# Fitting a minibinder to a DUF2498 protein

The surface covered by this 93-residue minibinder spans a helix, neighboring strands and loops of a DUF2498 family protein from Succinimonas. It mixes exposed aromatic side chains with charged ones.

Target sequence: MTDTPDCEQSLHEEDFSENTECTGIFGSARPQKAPVSREEIIRMANEMIKKDWEYMDGMEVNDALQRDEAIVLRGEFFLDAQGLPTPKTNAVFNMFHRVSVELSRKYRIAQAPASPSDK

Starting binder: GEEEEEEEEEGLSEEQKRRVRIIRDYLKKKEDKFLDILDKGDGDIDFEEYFDLVVKALGVDPSDPVIREVLRAFLRLFYDYYSSVLREARRLA

Modelled complex:
Amino acid sequence: MTDTPDCEQSLHEEDFSENTECTGIFGSARPQKAPVSREEIIRMANEMIKKDWEYMDGMEVNDALQRDEAIVLRGEFFLDAQGLPTPKTNAVFNMFHRVSVELSRKYRIAQAPASPSDK
Amino acid sequence: GEEEEEEEEEGLSEEQKRRVRIIRDYLKKKEDKFLDILDKGDGDIDFEEYFDLVVKALGVDPSDPVIREVLRAFLRLFYDYYSSVLREARRLA
């Protein structure tokens, strides 16, 4: 598994140079989030939720949207037959919150050309 | 078969039962609308305002207590999740 970085970032983890720049925090100030496709975010999110302590079989991220600075995740919420939340629903929202925050720190979804209707 | 709870919903007319099923189906299909409304709130919209906007956008009768209960329960979780993620992401920016 550990082909080390699944990311296949073109740099092959050349980040080593950045690591030596720990003091360069001021210079890098972070903000340039890597643009990625929606599908890539979905793939990463699904890998992350499977490691989450609240993960239950069947949970899945099926979409992701860029909202301002946030990457927001969508998926099955496991509502009951009446449309009411279940304990699994709560777990999904908790997991999505944790994963979304983590992804939002590093990535930004590249804007699709889709006519954003009213957005 | 999906109305196994008809007895407990005796106060519900056949029309209301149908509306509940339509709304439940809608919740699964209209998540984009829910997101768009919350996004427009810019973090300033509280849950009650959000709920009213969603009810209006779905075109449901805001006085129907069954429909309100179903929507409210789901939208509370939706609202809490999105508001928190937006707030956290803005803090990181």

All structures and outcomes here are computed, so they are predictions of binding, not measurements. Each variant is made from and compared with the incumbent, the best design so far. Changes always refer to binder residues.

## The third helix and its tip

What happens with R24F+L77I, when Arg24 in the first helix rests on target Gly83, and Leu77 in the third on target Pro85 and Phe93? The calculation disfavors it. Both replacements keep their partners, adding target Leu79 and Asn90 respectively, but binder Val70 leaves Gly83. Extra contacts need not mean a better fit.

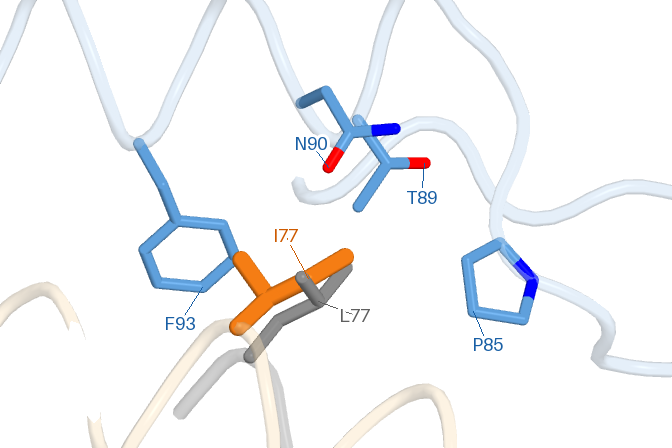
L77I beside target Pro85, Thr89, Asn90 and Phe93, with the old side chain gray, the new one orange and target residues blue. Throughout, dashed lines are the polar contacts of just the one model drawn; the description keeps to bonds found in a majority of the models.

How does A73S+L86F fare, given that Ala73 meets target Pro85 and Leu86 grazes target Arg67 and Ala70? It is disfavored. Ser73 stays on the proline and Phe86 only brushes Ala70, while binder Tyr81 loses target Val72. The larger ring may disturb nearby packing.

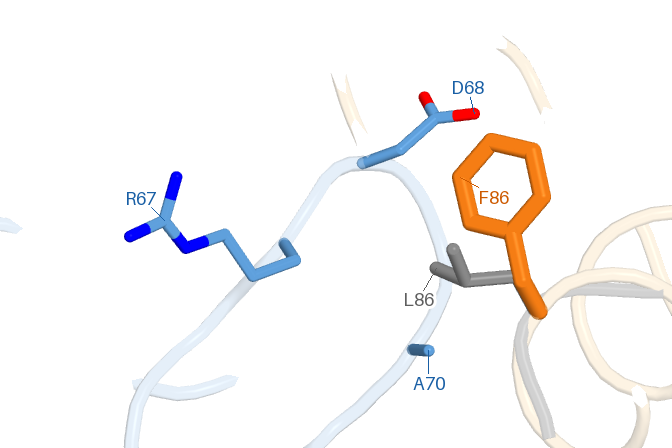
L86F with target Arg67, Asp68 and Ala70.

Gly11 has no steady partner, while at the binder's tip Leu92 touches target Arg105 and Ala93 touches target Glu69. What does G11P+L92A+A93Q do? The calculation favors it, and it becomes the incumbent. None of the new residues holds a steady contact. Proline might stiffen its loop, but the interface offers no explanation.

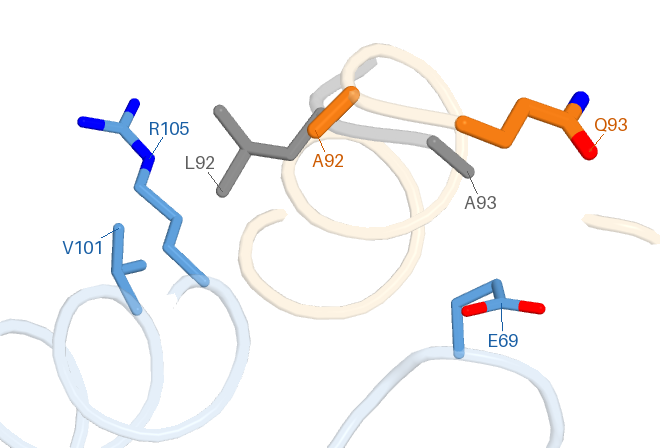
A93Q and L92A with target Glu69, Val101 and Arg105.

## Around the aromatic center

Val20 lies on target Gln82 and Leu35 on target Arg67. Tyr81 packs among target Val72, Phe93, Phe96 and His97, hydrogen-bonding to Ser100 and the Leu73 backbone. What comes of V20I+L35K+Y81F? It is strongly disfavored, and no reliable bound arrangement emerges. Phenylalanine lacks the hydroxyl for those bonds, a plausible cause, though lysine beside Arg67 could also contribute.

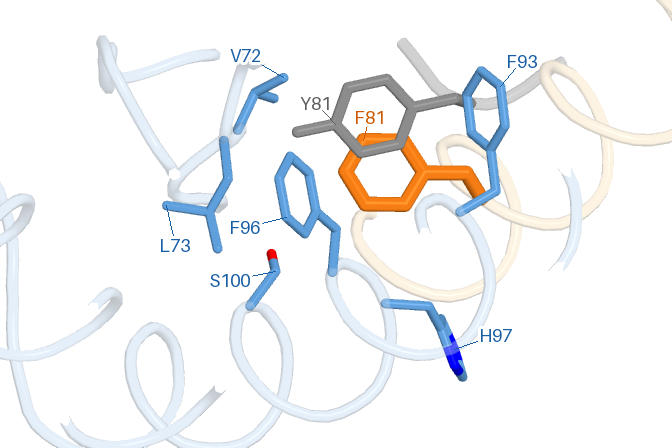
Y81F with target Val72, Leu73, Phe93, Phe96, His97 and Ser100.

And S84G+L86F, where Ser84 hydrogen-bonds to target His97 and Leu86 skims target Arg67, Asp68 and Ala70? The incumbent is favored over it. Phe86 settles on Arg67 and Ala70, but the hydrogen bond goes, as does binder packing on target Phe93 and Val72. Glycine may also weaken the helix.

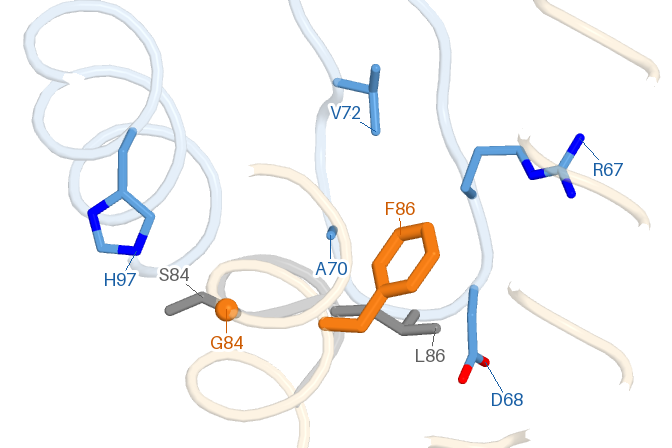
L86F and S84G with target Arg67, Asp68, Ala70, Val72 and His97.

Glu31 forms a salt bridge with target Arg74, Phe74 lies against target Phe77, Leu79 and Phe93, and Leu86 makes only glancing contact. Where does E31M+F74N+L86F land? Among the disfavored variants. Met31 keeps the packing without the charge, and Phe86 again meets target Arg67 and Ala70. Asn74 bonds to the target's Gly83 backbone, probably a poor exchange for hydrophobic burial.

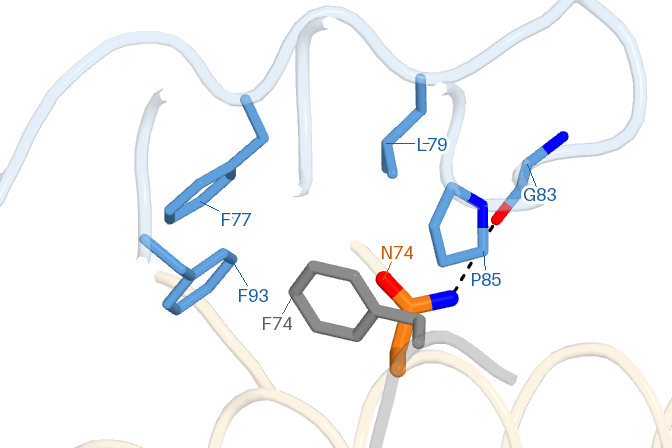
F74N with target Phe77, Leu79, Gly83, Pro85 and Phe93.

What about D39E+L86Y, which alters a salt bridge to target Arg67 and the same lightly touching leucine? The calculation disfavors this pair. Glu39 preserves the bridge and Tyr86 packs on target Asp68. No lost contact accounts for the result, though position 86 has again received a ring.

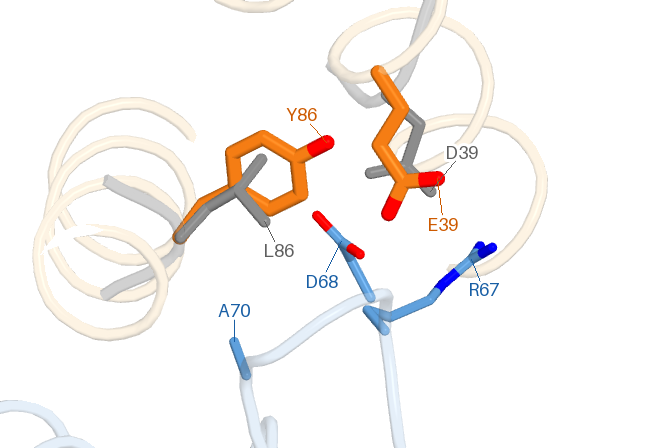
L86Y and D39E with target Arg67, Asp68 and Ala70.

Glu69 brushes target Leu84, and Val70 packs on target Gly83 and Leu84. How does E69D+V70A compare? The calculation has no real preference, so the incumbent stays. Both shorter residues merely skim the loop, suggesting that close packing here is dispensable.

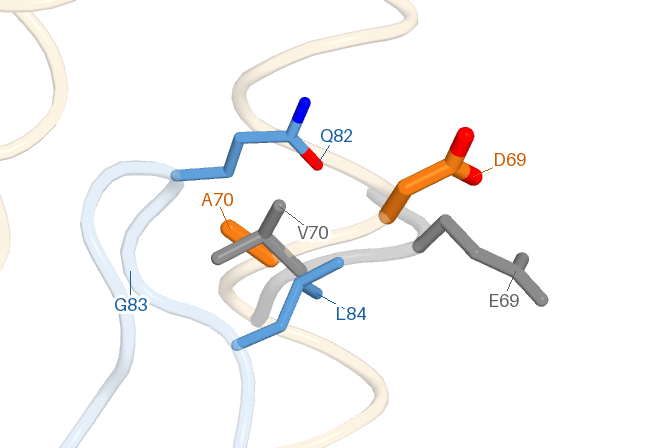
V70A and E69D with target Gln82, Gly83 and Leu84.

Asp32 pairs with target Arg74, while Leu77 and Phe78 both touch target Phe93. What follows from D32H+L77F+F78M? It is heavily disfavored, with no dependable placement of the binder. Crowding at 77 or the missing acid could be responsible, but the changes cannot be separated.

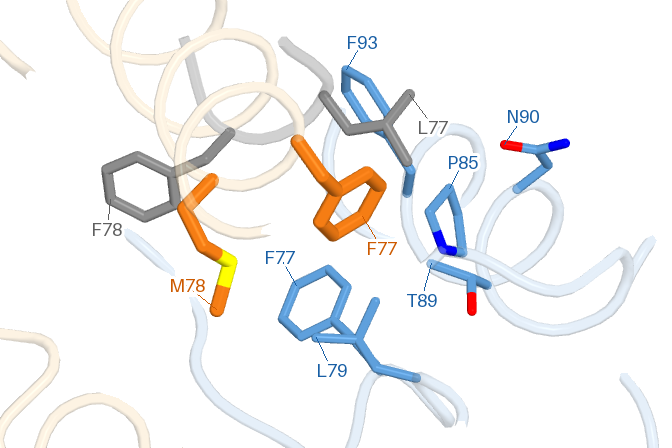
L77F and F78M with target Phe77, Leu79, Pro85, Thr89, Asn90 and Phe93.

## The first helix and the target's arginines

Take V20I+D39G, with Val20 on target Gln82 and Asp39 paired with target Arg67: which way does it go? It is disfavored. Ile20 retains its contact, but Gly39 cannot form the salt bridge, the likelier cost. Binder Phe74 also slips off target Phe93.

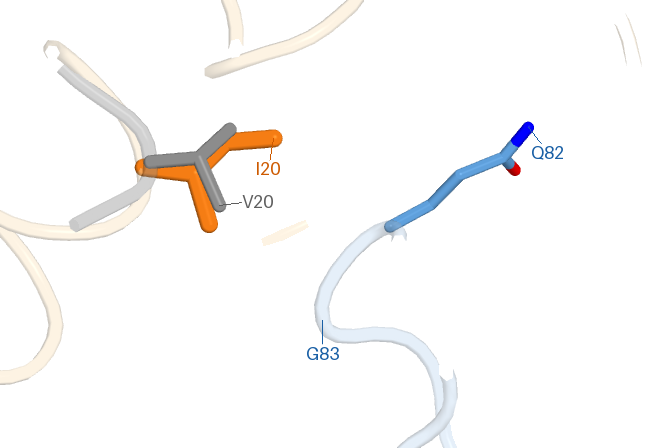
V20I with target Gln82 and Gly83, the old binder overlaid on the new pose.

What does L35R+L86I bring, when Leu35 packs on target Arg67 and Leu86 grazes it? The calculation rates it about level, and it is not kept. Arg35 reaches target Leu65 and Arg74, and Ile86 packs on Arg67. That packing may offset the like charge near Arg74 and the loss of binder Asp36's salt bridge.

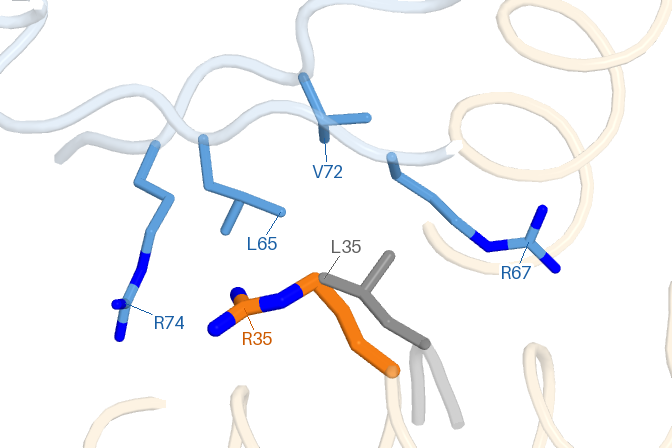
L35R with target Leu65, Arg67, Val72 and Arg74.

Glu31 pairs with target Arg74, Tyr82 covers target Arg67 and Val72, and Glu88 touches target Val101. How is E31K+Y82L+E88Q received? The calculation disfavors it. Lys31 finds target Asp63 and Gln88 bonds to target His97, but Leu82 hardly reaches Val72. The new polar links apparently do not repay the lost bridge and packing.

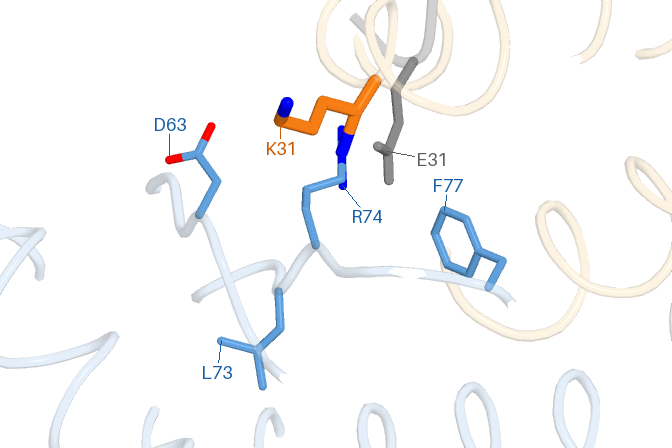
E31K with target Asp63, Leu73, Arg74 and Phe77.

## The hydrophobic patch and its rim

Now consider E69D+F78L, with Glu69 brushing target Leu84 and Phe78 against target Phe93. What is the verdict? This variant is favored and becomes the incumbent. Asp69 and Leu78 touch only lightly, while binder Tyr81 gains packing on target Ser100 and binder Arg90 on target Glu69. Since E69D appeared earlier in a neutral pair, the smaller residue at 78 may help the helix settle, though it is never tested alone.

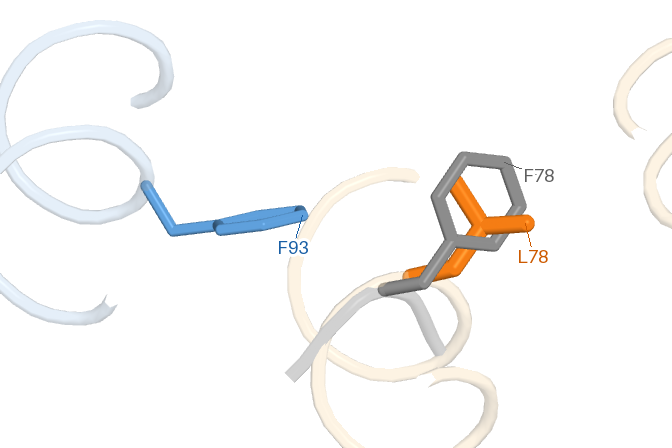
F78L with target Phe93.

Loop residue Leu12 rests on target Ala81, and Phe74 on target Phe77. What results from L12Y+F74N? It is disfavored by the calculation. Tyr12 shifts to target Gln82, and Asn74 meets target Leu79 and the Gly83 backbone. Once more, a hydrogen bond seems not to replace the ring.

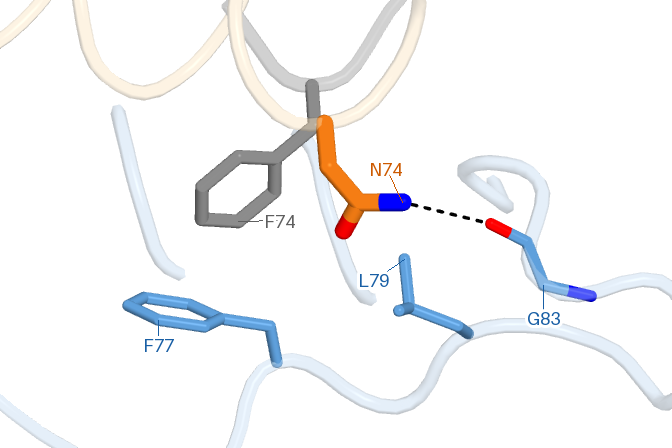
F74N with target Phe77, Leu79 and Gly83.

Lys28 has no lasting partner, Leu86 now packs on target Asp68 and Ala70, and Ala92 reaches target Arg105. How about K28E+L86F+A92M? The calculation favors the incumbent instead. Glu28 stays free, Met92 keeps Arg105, and Phe86 spreads over target Arg67, Ala70 and Val72. Binder Tyr81 loses target Ser100, again hinting that a ring at 86 unsettles its neighbors.

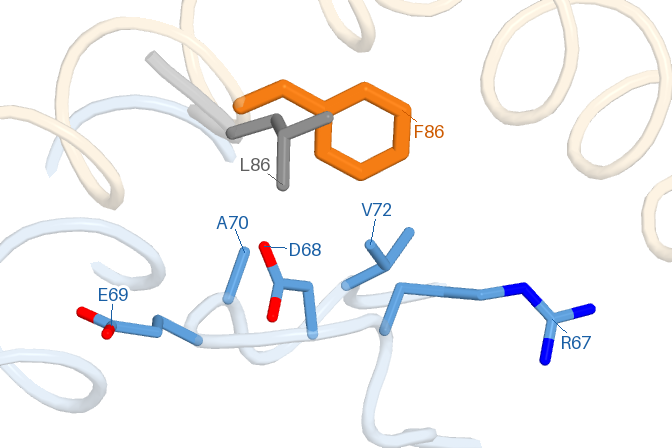
L86F with target Arg67, Asp68, Glu69, Ala70 and Val72.

What of E10R+L12Y+L77V, where Glu10 is free, Leu12 meets target Ala81, and Leu77 spans target Pro85 and Phe93? It is disfavored by a wide margin. Arg10 stays free, Tyr12 moves to target Gln82, Val77 misses Pro85, and binder Tyr81 loses its bond to target Ser100. Valine may be too short for this space.

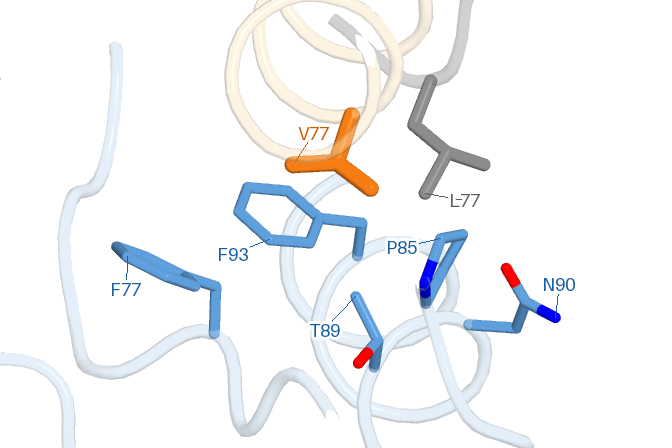
L77V with target Phe77, Pro85, Thr89, Asn90 and Phe93.

## The edges of the site

Glu31 bridges to target Arg74, and Asp69 skims target Leu84. Where does E31D+D69S stand? The calculation disfavors it. Ser69 loses touch, and although Asp31 keeps its bridge, neighboring Asp32 no longer pairs with Arg74. Glutamate's reach may let both acids share the arginine.

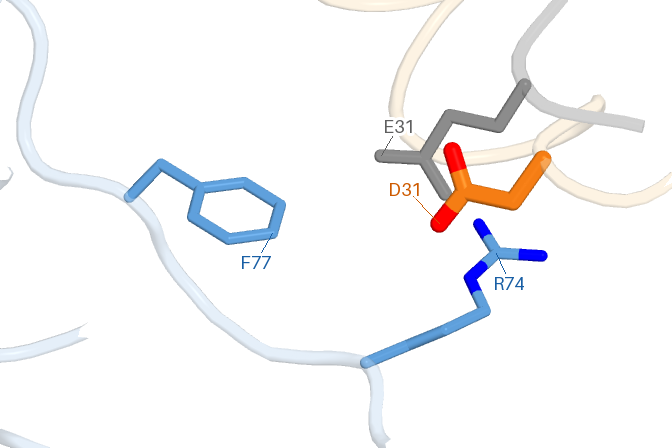
E31D with target Arg74 and Phe77.

With Leu12 on target Ala81 and Glu88 on target Val101, what does L12F+E88T yield? A strongly disfavored variant. Phe12 moves to target Gln82 and Thr88 keeps Val101, but binder Tyr81 parts from target Ser100. The ring could shift the binder, or threonine, a poor helix former, could strain it.

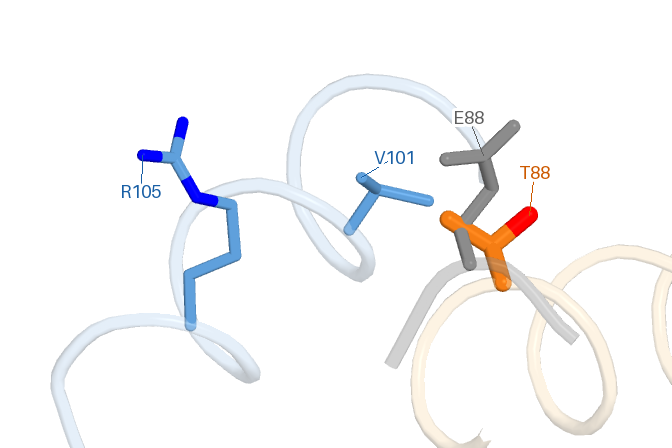
E88T with target Val101 and Arg105.

Glu8 has no steady contact, and Ala89 nestles against target Glu69 and Ala70. What is the effect of E8A+A89V? It is disfavored. Ala8 remains free, Val89 trades Ala70 for target Ser104, and binder Asp42 comes near the like-charged target Asp68. The added bulk may displace the helix end.

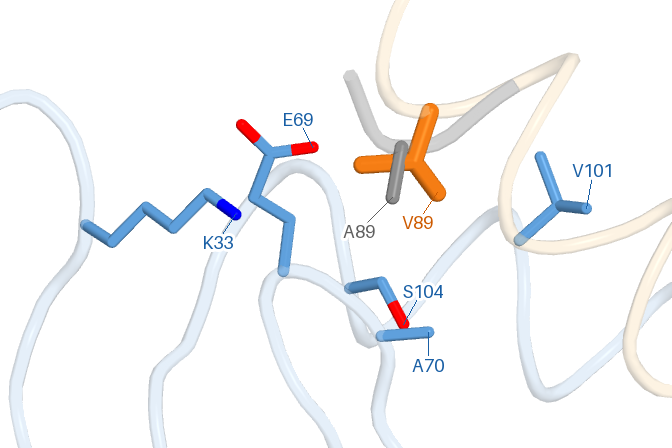
A89V with target Lys33, Glu69, Ala70, Val101 and Ser104.

## What the surface asks for

The best design carries G11P+E69D+F78L+L92A+A93Q. The calculation strongly favors it over the start, and its predicted interface is confident.

Final binder: GEEEEEEEEEPLSEEQKRRVRIIRDYLKKKEDKFLDILDKGDGDIDFEEYFDLVVKALGVDPSDPVIRDVLRAFLRLLYDYYSSVLREARRAQ

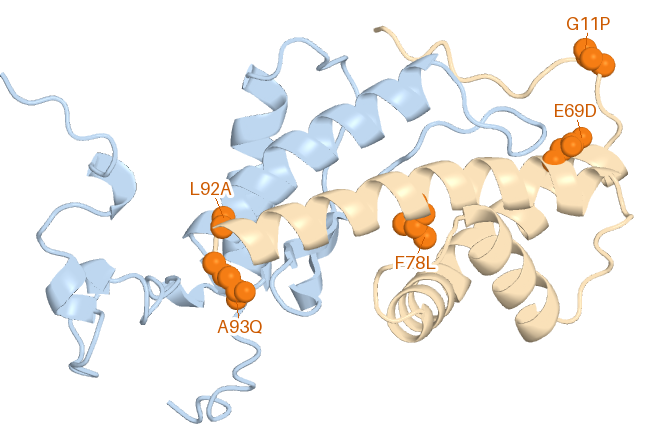
The final complex, with the target pale blue, the binder pale orange and side chains differing from the start shown as orange spheres.

Every variant combines changes, so lessons about single positions are inferences. The predictions favor a third helix built around Tyr81, whose ring sits among the target's aromatics while its hydroxyl can hydrogen-bond. Around it they favor Phe74 against target Phe77, Leu77 between target Pro85 and Phe93, Tyr82 over target Val72, and Ser84 bonded to target His97. Leucine suits position 78, and a small side chain suits 89.

On the first helix, the predictions favor acids: Glu31 and Asp32 for target Arg74, and Asp36 and Asp39 for target Arg67. They argue against removing those charges, placing rings at 12 or 86, making 74 polar, or reshaping Leu77.